Side-chain changes in a nanobody against a Streptomyces acyl carrier protein

The target is an acyl carrier protein from Streptomyces: MGGRTYMEREEVLGRLQQLCATVLSVPEAAVVPQARLAADLGADSLDFVELEVAVQDTFGVAVDGDERWRKASTVAEVADLLAESEASVGAADVVG

The starting nanobody, numbered sequentially along its chain, is: EVQLVESGGGLVQAGGSLRLSCVASGIIISNTILAWYRQPPGNERDWVATILRDDTNYADSVKGRFTVSRDNAKNTLYLQMNSLEPEDTATYYCWDVANKIWGQGTLVTVSS

All structures and binding outcomes described here are computed predictions, not measurements.

Incorporating Leu52→Phe in the nanobody's CDR2 and Lys100→Gly in its CDR3 is predicted to reduce affinity. Neither the starting design nor this variant settles into a reliable pose, so contacts cannot explain the difference. The starting design is kept.

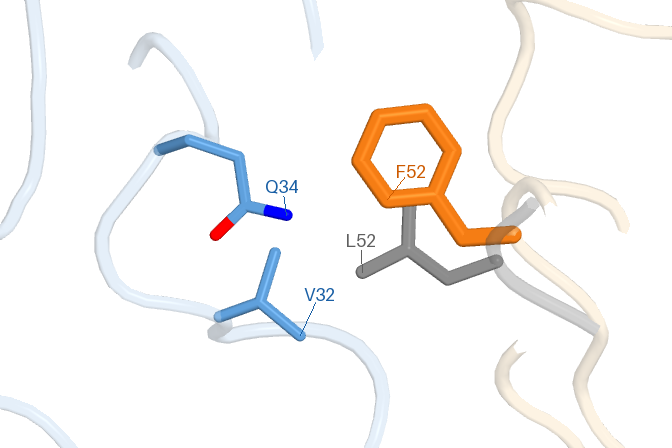
Leu52→Phe near target Val32 and Gln34, with the old binder laid onto the new pose (old side chain gray, new one orange, target residues blue). Here and below, any dashes link polar atoms that lie close in one sampled model; the discussion ignores those that don't recur across predictions.

The predicted outcome of Leu52→Phe with Val97→Ile in CDR3 is a gain in binding. A defined pose emerges, in which Phe52 lies against target Val32, Gln34, Ala35 and Asp40, while Ile97 meets target Val26 and Leu41. The added nonpolar surface plausibly anchors both loops. Since Phe52 was also present in the previous step, it is not sufficient in every setting. Both changes are carried forward.

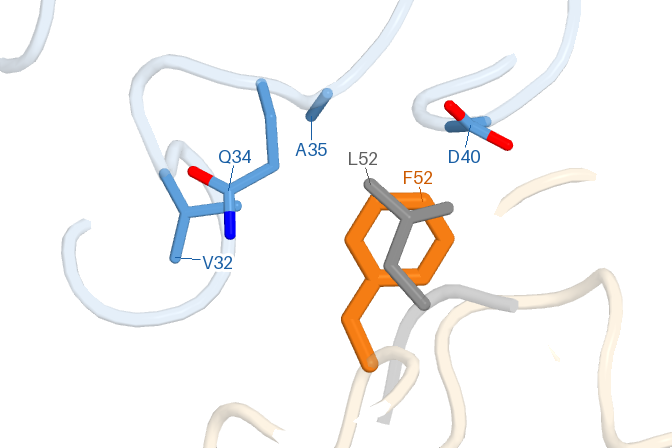
Leu52→Phe with target Val32, Gln34, Ala35 and Asp40.

For engagement of the target, the computed outcome of Asn57→Asp in CDR2 is a loss. Asn57 rests on target Ala29, whereas Asp57 only grazes it. Binder Ile33 also loses target Leu41, and Phe52 loses target Val32. The two side chains are nearly the same shape, so the likely cause is a negative charge beside a nonpolar patch on an acidic protein. Asn57 stays.

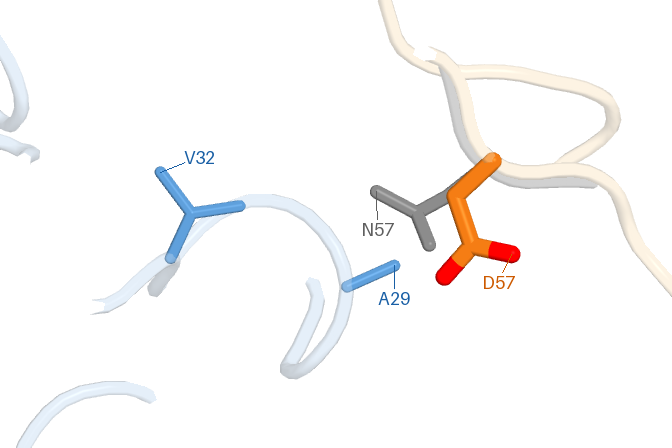
Asn57→Asp with target Ala29 and Val32.

The variant with Phe52→Gly and the CDR3 change Trp95→Phe is predicted to be affinity-lowering. Gly52 keeps none of the ring's packing, and Phe95 lacks even the tryptophan's light touch on target Ser25 and Pro27. Binder Ile33 shifts from target Leu41 to Ala35, and binder Asn31 and Arg53 form hydrogen bonds involving target Arg36 and Gln34, respectively. These bonds apparently do not repay the lost packing, and the pair is dropped.

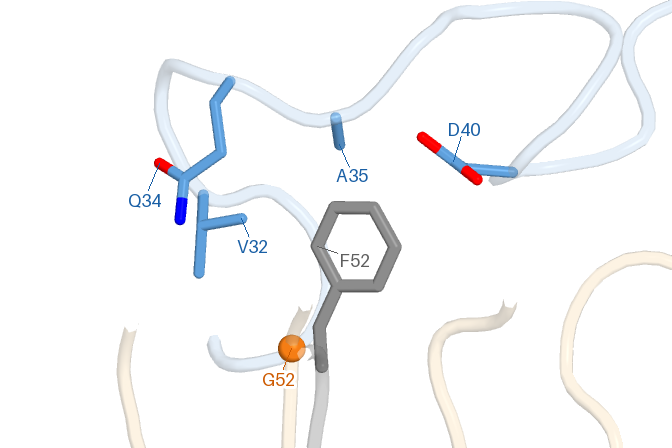
Phe52→Gly with target Val32, Gln34, Ala35 and Asp40.

Incorporating Asn31→Glu in CDR1 and Asp55→Gly in CDR2 is expected to reduce affinity sharply. Asn31 only brushes target Arg36 and Asp40, while Asp55 hydrogen-bonds to target Gln34. The variant has no dependable pose. Losing that bond or loosening the loop with glycine could contribute, but the two changes cannot be separated here. Neither is kept.

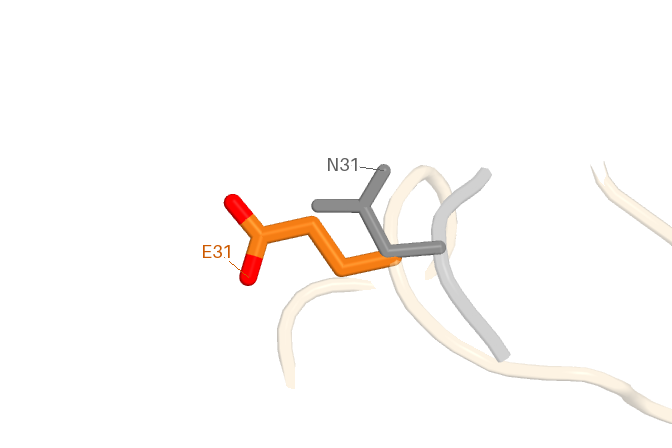
Asn31→Glu, with no target residue close enough to be drawn.

The modelled outcome of Ile33→His in CDR1 is a gain in binding. Ile33 packs against target Asp40 and Leu41; His33 instead touches target Ala30 and hydrogen-bonds to the backbone of Asp40. Binder Asn57 gains a bond to the backbone of target Ala29, and Trp95 settles on target Val26. A compact ring that can both pack and donate a hydrogen bond seems suited to this partly polar spot. His33 joins the best design so far.

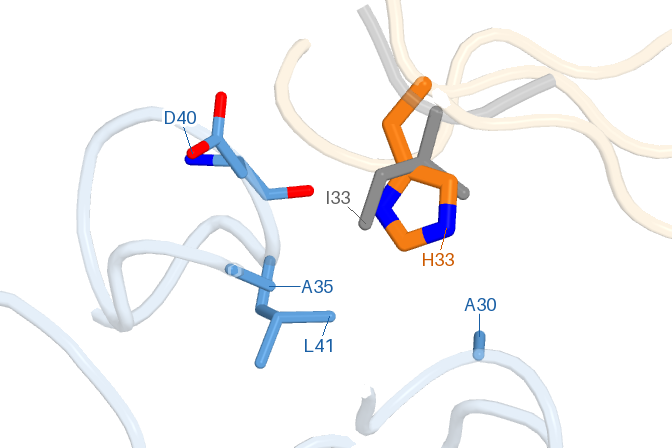
Ile33→His with target Ala30, Ala35, Asp40 and Leu41.

For target engagement, the predicted outcome of Phe52→Ile with Arg53→Phe, both in CDR2, is an improvement. Arg53 had placed its positive charge near target Arg36. Phe53 removes that repulsion and takes over the patch of target Val32, Gln34, Ala35 and Asp40, while Ile52 fits against target Ala30 and Val32.

The neighbors adjust. His33 leaves target Ala30 and the Asp40 backbone to pack and bond with the Asp40 side chain, Asn57 loses its backbone bond, and Lys100 gains one to target Leu24. The benefit may come from charge relief, better packing or both, and the two changes go forward together.

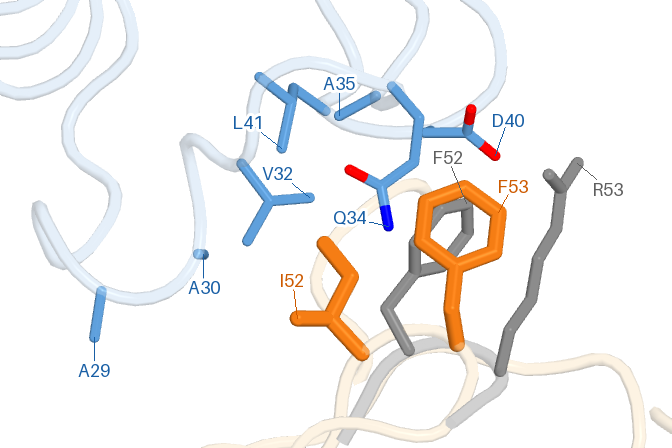
Phe52→Ile and Arg53→Phe with target Ala29, Ala30, Val32, Gln34, Ala35, Asp40 and Leu41.

The variant with Ala98→Pro and Lys100→Thr, both in CDR3, is predicted to be strongly affinity-lowering. Ala98 touches target Asp40, while Lys100 hydrogen-bonds to the backbone of target Leu24 and Leu41 and lies against Gly42. No reliable pose survives. Threonine lacks lysine's reach and charge, which may be the cause, though this step alone cannot apportion the loss. The pair is set aside.

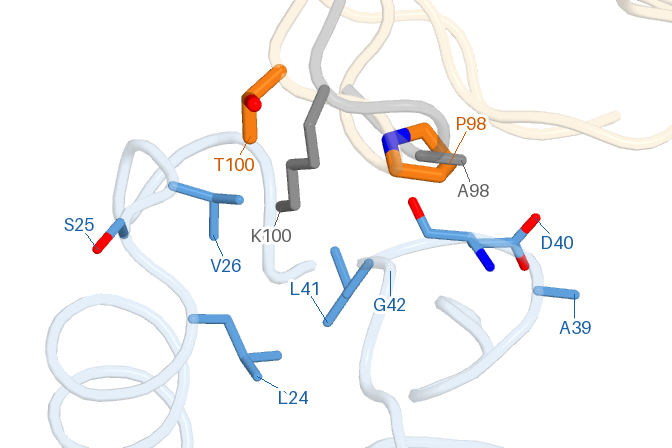
Ala98→Pro and Lys100→Thr with target Leu24, Ser25, Val26, Ala39, Asp40, Leu41 and Gly42.

Incorporating His33→Tyr and Trp95→Asn is predicted to reduce affinity. Tyr33 spreads over target Val32, Ala35, Asp40 and Leu41 but lacks histidine's hydrogen bond, and Asn95 gives up the packing on target Val26. Binder Tyr37 and Ile97 reach target Pro27, and Lys100 bonds to the backbone of target Gly42, yet Phe53 loses target Val32, Gln34 and Ala35. The larger ring at 33 may be competing with Phe53 for the same surface. Neither change is kept.

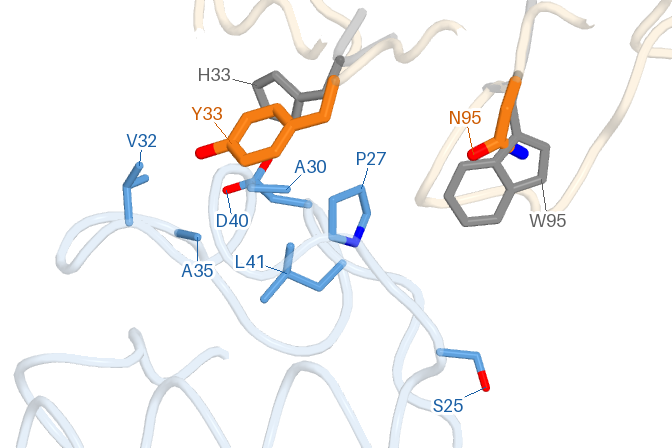
His33→Tyr and Trp95→Asn with target Ser25, Pro27, Ala30, Val32, Ala35, Asp40 and Leu41.

The computed outcome of Ile52→Gly with Trp95→Lys is a large loss of binding, with no well-defined pose. Ile52 had covered target Ala30 and Val32, and Trp95 target Val26. Removing one nonpolar side chain and replacing the other with a charged one probably weakens both sites at once. The best design so far stands.

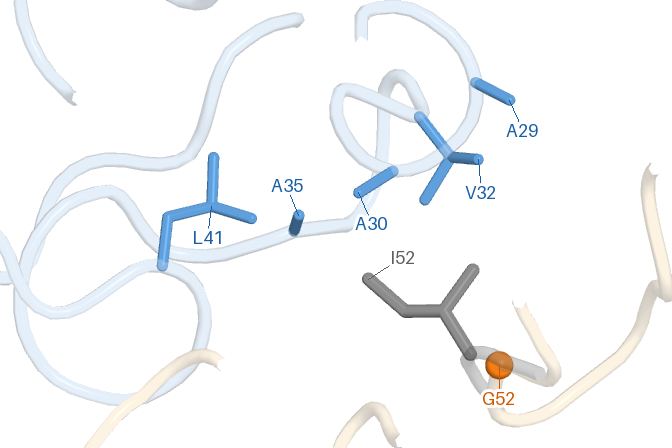
Ile52→Gly, with the variant laid onto the earlier design's pose beside target Ala29, Ala30, Val32, Ala35 and Leu41.

For engagement of the target, the predicted outcome of Thr50→Asn with Phe53→Leu, both in CDR2, is a large loss. The pose becomes uncertain. Asparagine lacks the methyl group that threonine can offer target Ala30, and leucine lacks the broad face that Phe53 lays across its patch. Either could matter, and both are discarded.

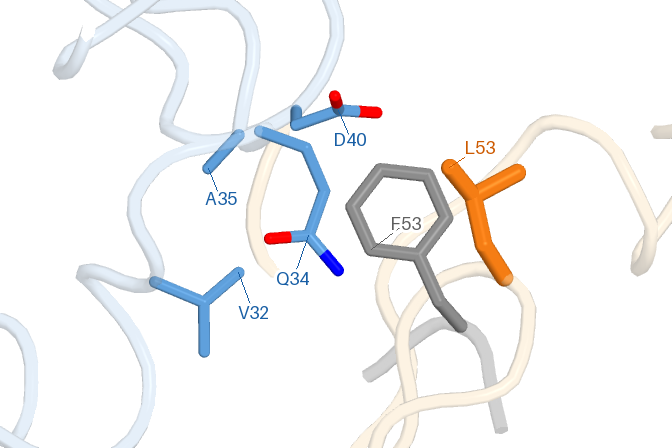
Phe53→Leu with target Val32, Gln34, Ala35 and Asp40.

The variant with Phe53→Glu and Ile97→Tyr is modelled as strongly affinity-lowering and finds no convincing pose. Glutamate would bring a negative charge to the ring's site beside target Asp40, and tyrosine may be too bulky where Ile97 fits against target Val26 and Leu41. Phe53 and Ile97 remain.

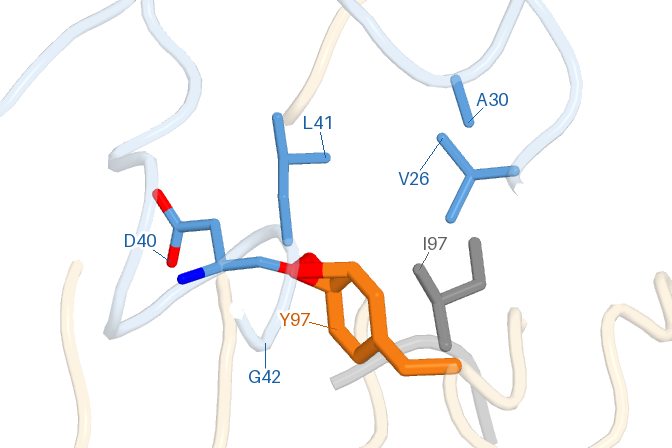
Ile97→Tyr with target Val26, Ala30, Asp40, Leu41 and Gly42.

Incorporating Ile52→Val and Lys100→Ser is expected to reduce affinity greatly, and the pose is again unresolved. Valine trims just one carbon from the side chain facing target Ala30 and Val32, whereas serine is probably too short for lysine's bonds to the target backbone. The loss of lysine is the likelier cause, although it is not isolated. Neither change is adopted.

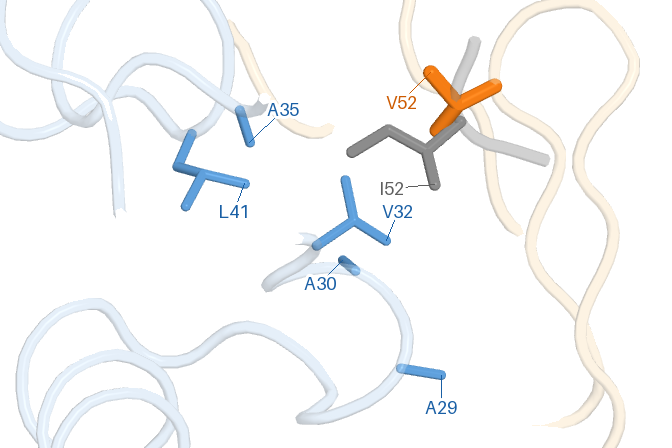
Ile52→Val, with the variant laid onto the earlier design's pose beside target Ala29, Ala30, Val32, Ala35 and Leu41.

The predicted outcome of Phe53→Asp is a large loss of binding. This single change leaves no reliable pose, so position 53 matters in its own right. Aspartate is too short to cover target Val32, Gln34 and Ala35 as the ring does, and it may repel target Asp40. Phe53 stays.

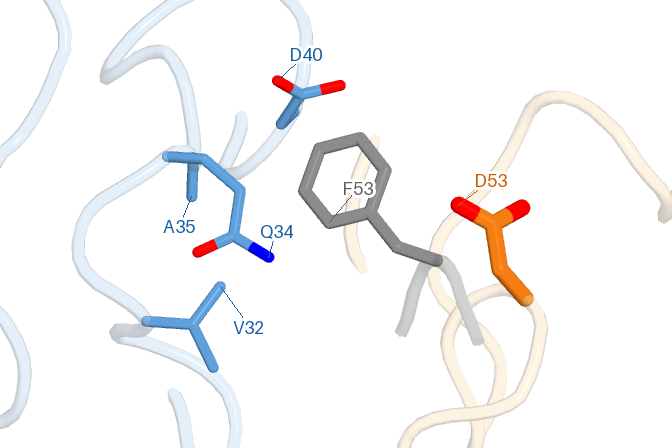
Phe53→Asp, with the variant laid onto the earlier design's pose beside target Val32, Gln34, Ala35 and Asp40.

For target engagement, the computed outcome of Asn57→Gly with Ala98→Pro is an improvement. Gly57 hardly reaches target Ala29, on which Asn57 rested, and Pro98 keeps alanine's contact with target Asp40. The contacts do not explain the gain, though proline might stiffen CDR3 in a useful shape. Its acceptability here points to Lys100→Thr as the main liability in the earlier pairing. Both changes are carried forward.

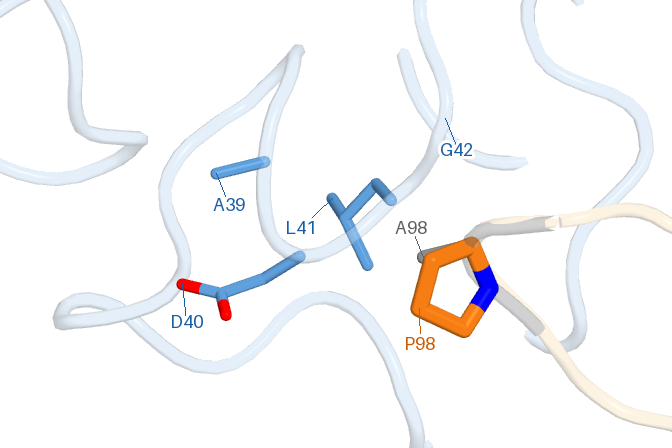
Ala98→Pro with target Ala39, Asp40, Leu41 and Gly42.

The variant with Ile28→Thr in CDR1 and Asp55→Ser is predicted to be affinity-preserving. Position 28 has no lasting contact with the target in either form. Asp55 now leans on target Val32, and serine's fainter touch appears to cost little. The best design so far is unchanged.

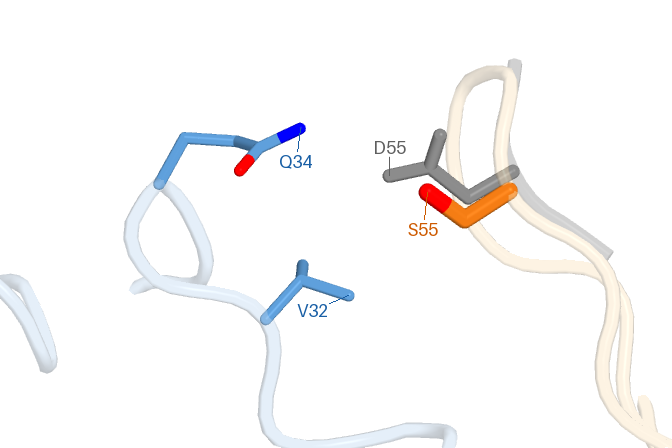
Asp55→Ser with target Val32 and Gln34.

Incorporating Ile28→Thr and Asn31→Glu is predicted to leave affinity about the same. Neither position engages the target steadily, before or after. Glu31 is thus tolerated here, which hints that its earlier pairing suffered from Gly55 or from the different pose at that stage. Neither change is taken up.

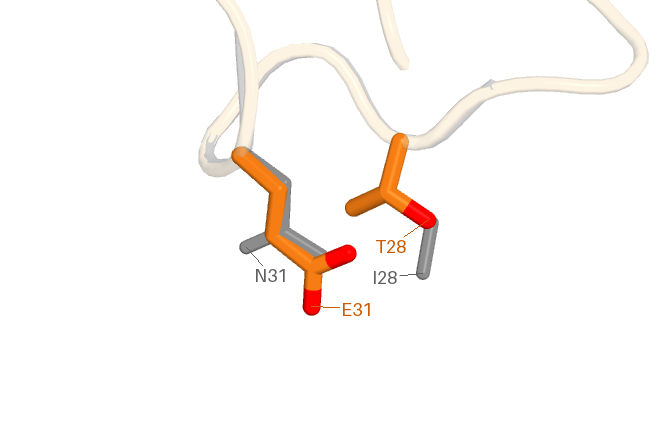
Ile28→Thr and Asn31→Glu, with no target residue close enough to be drawn.

The modelled outcome of Ile52→Tyr is a large loss of binding. Tyr52 leaves target Ala30, packs against target Val32, Gln34, Ala35 and Asp40, and hydrogen-bonds to Asp40. But Phe53 loses target Val32 and Gln34, and His33 trades its bond to the Asp40 side chain for packing on target Ala30 and bonds to the backbone of Ala30 and Asp40. A ring at 52 was useful while 53 was arginine; now two rings appear to compete for one patch. Ile52 stays.

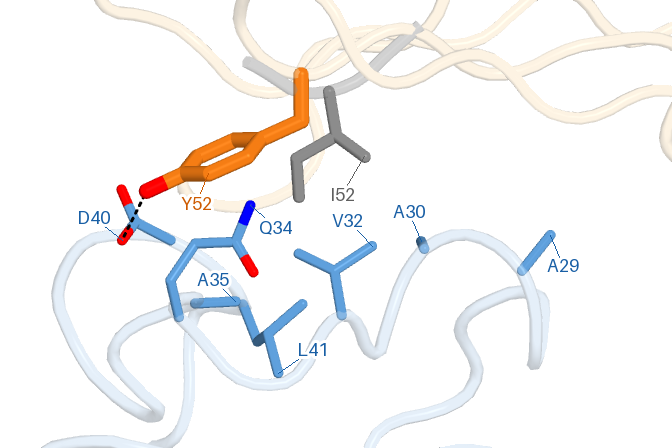
Ile52→Tyr with target Ala29, Ala30, Val32, Gln34, Ala35, Asp40 and Leu41.

The best design overall carries Ile33→His, Leu52→Ile, Arg53→Phe, Asn57→Gly, Val97→Ile and Ala98→Pro. It has a confidently modelled interface and is predicted to bind far better than the start. Its sequence is: EVQLVESGGGLVQAGGSLRLSCVASGIIISNTHLAWYRQPPGNERDWVATIIFDDTGYADSVKGRFTVSRDNAKNTLYLQMNSLEPEDTATYYCWDIPNKIWGQGTLVTVSS

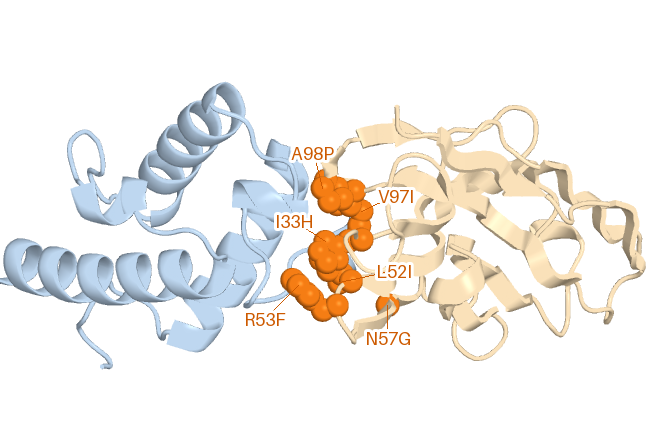
The whole final complex, with the target pale blue, the binder pale orange and the side chains that differ from the start as orange spheres.

Against this target, the predictions favor close nonpolar packing supported by well-placed hydrogen bonds. The patch of target Val32, Gln34, Ala35 and Asp40 wants one aromatic ring, best supplied here by binder Phe53, with the smaller Ile52 beside it on target Ala30 and Val32. Binder Thr50 and framework Trp47 extend the cover over target Pro27, Ala29 and Ala30. Target Val26 suits the nonpolar binder residues Trp95 and Ile97, the latter also reaching target Leu41. Target Asp40 favors a compact hydrogen-bond donor, binder His33, with Pro98 packed alongside. The backbone of target Leu24 and Leu41 appears to need the long, positive binder Lys100.

On the binder, the predictions disfavor aspartate at 53 or 57 and a second ring at 52 beside Phe53. Tyrosine at 33 or 97, shorter side chains at 100 and replacements of Trp95 also fare poorly, though only paired changes support this. Positions 28 and 31 look permissive in the final pose, and 55 accepts serine. Extra contacts are not expected to help when they displace a neighbor that already fits.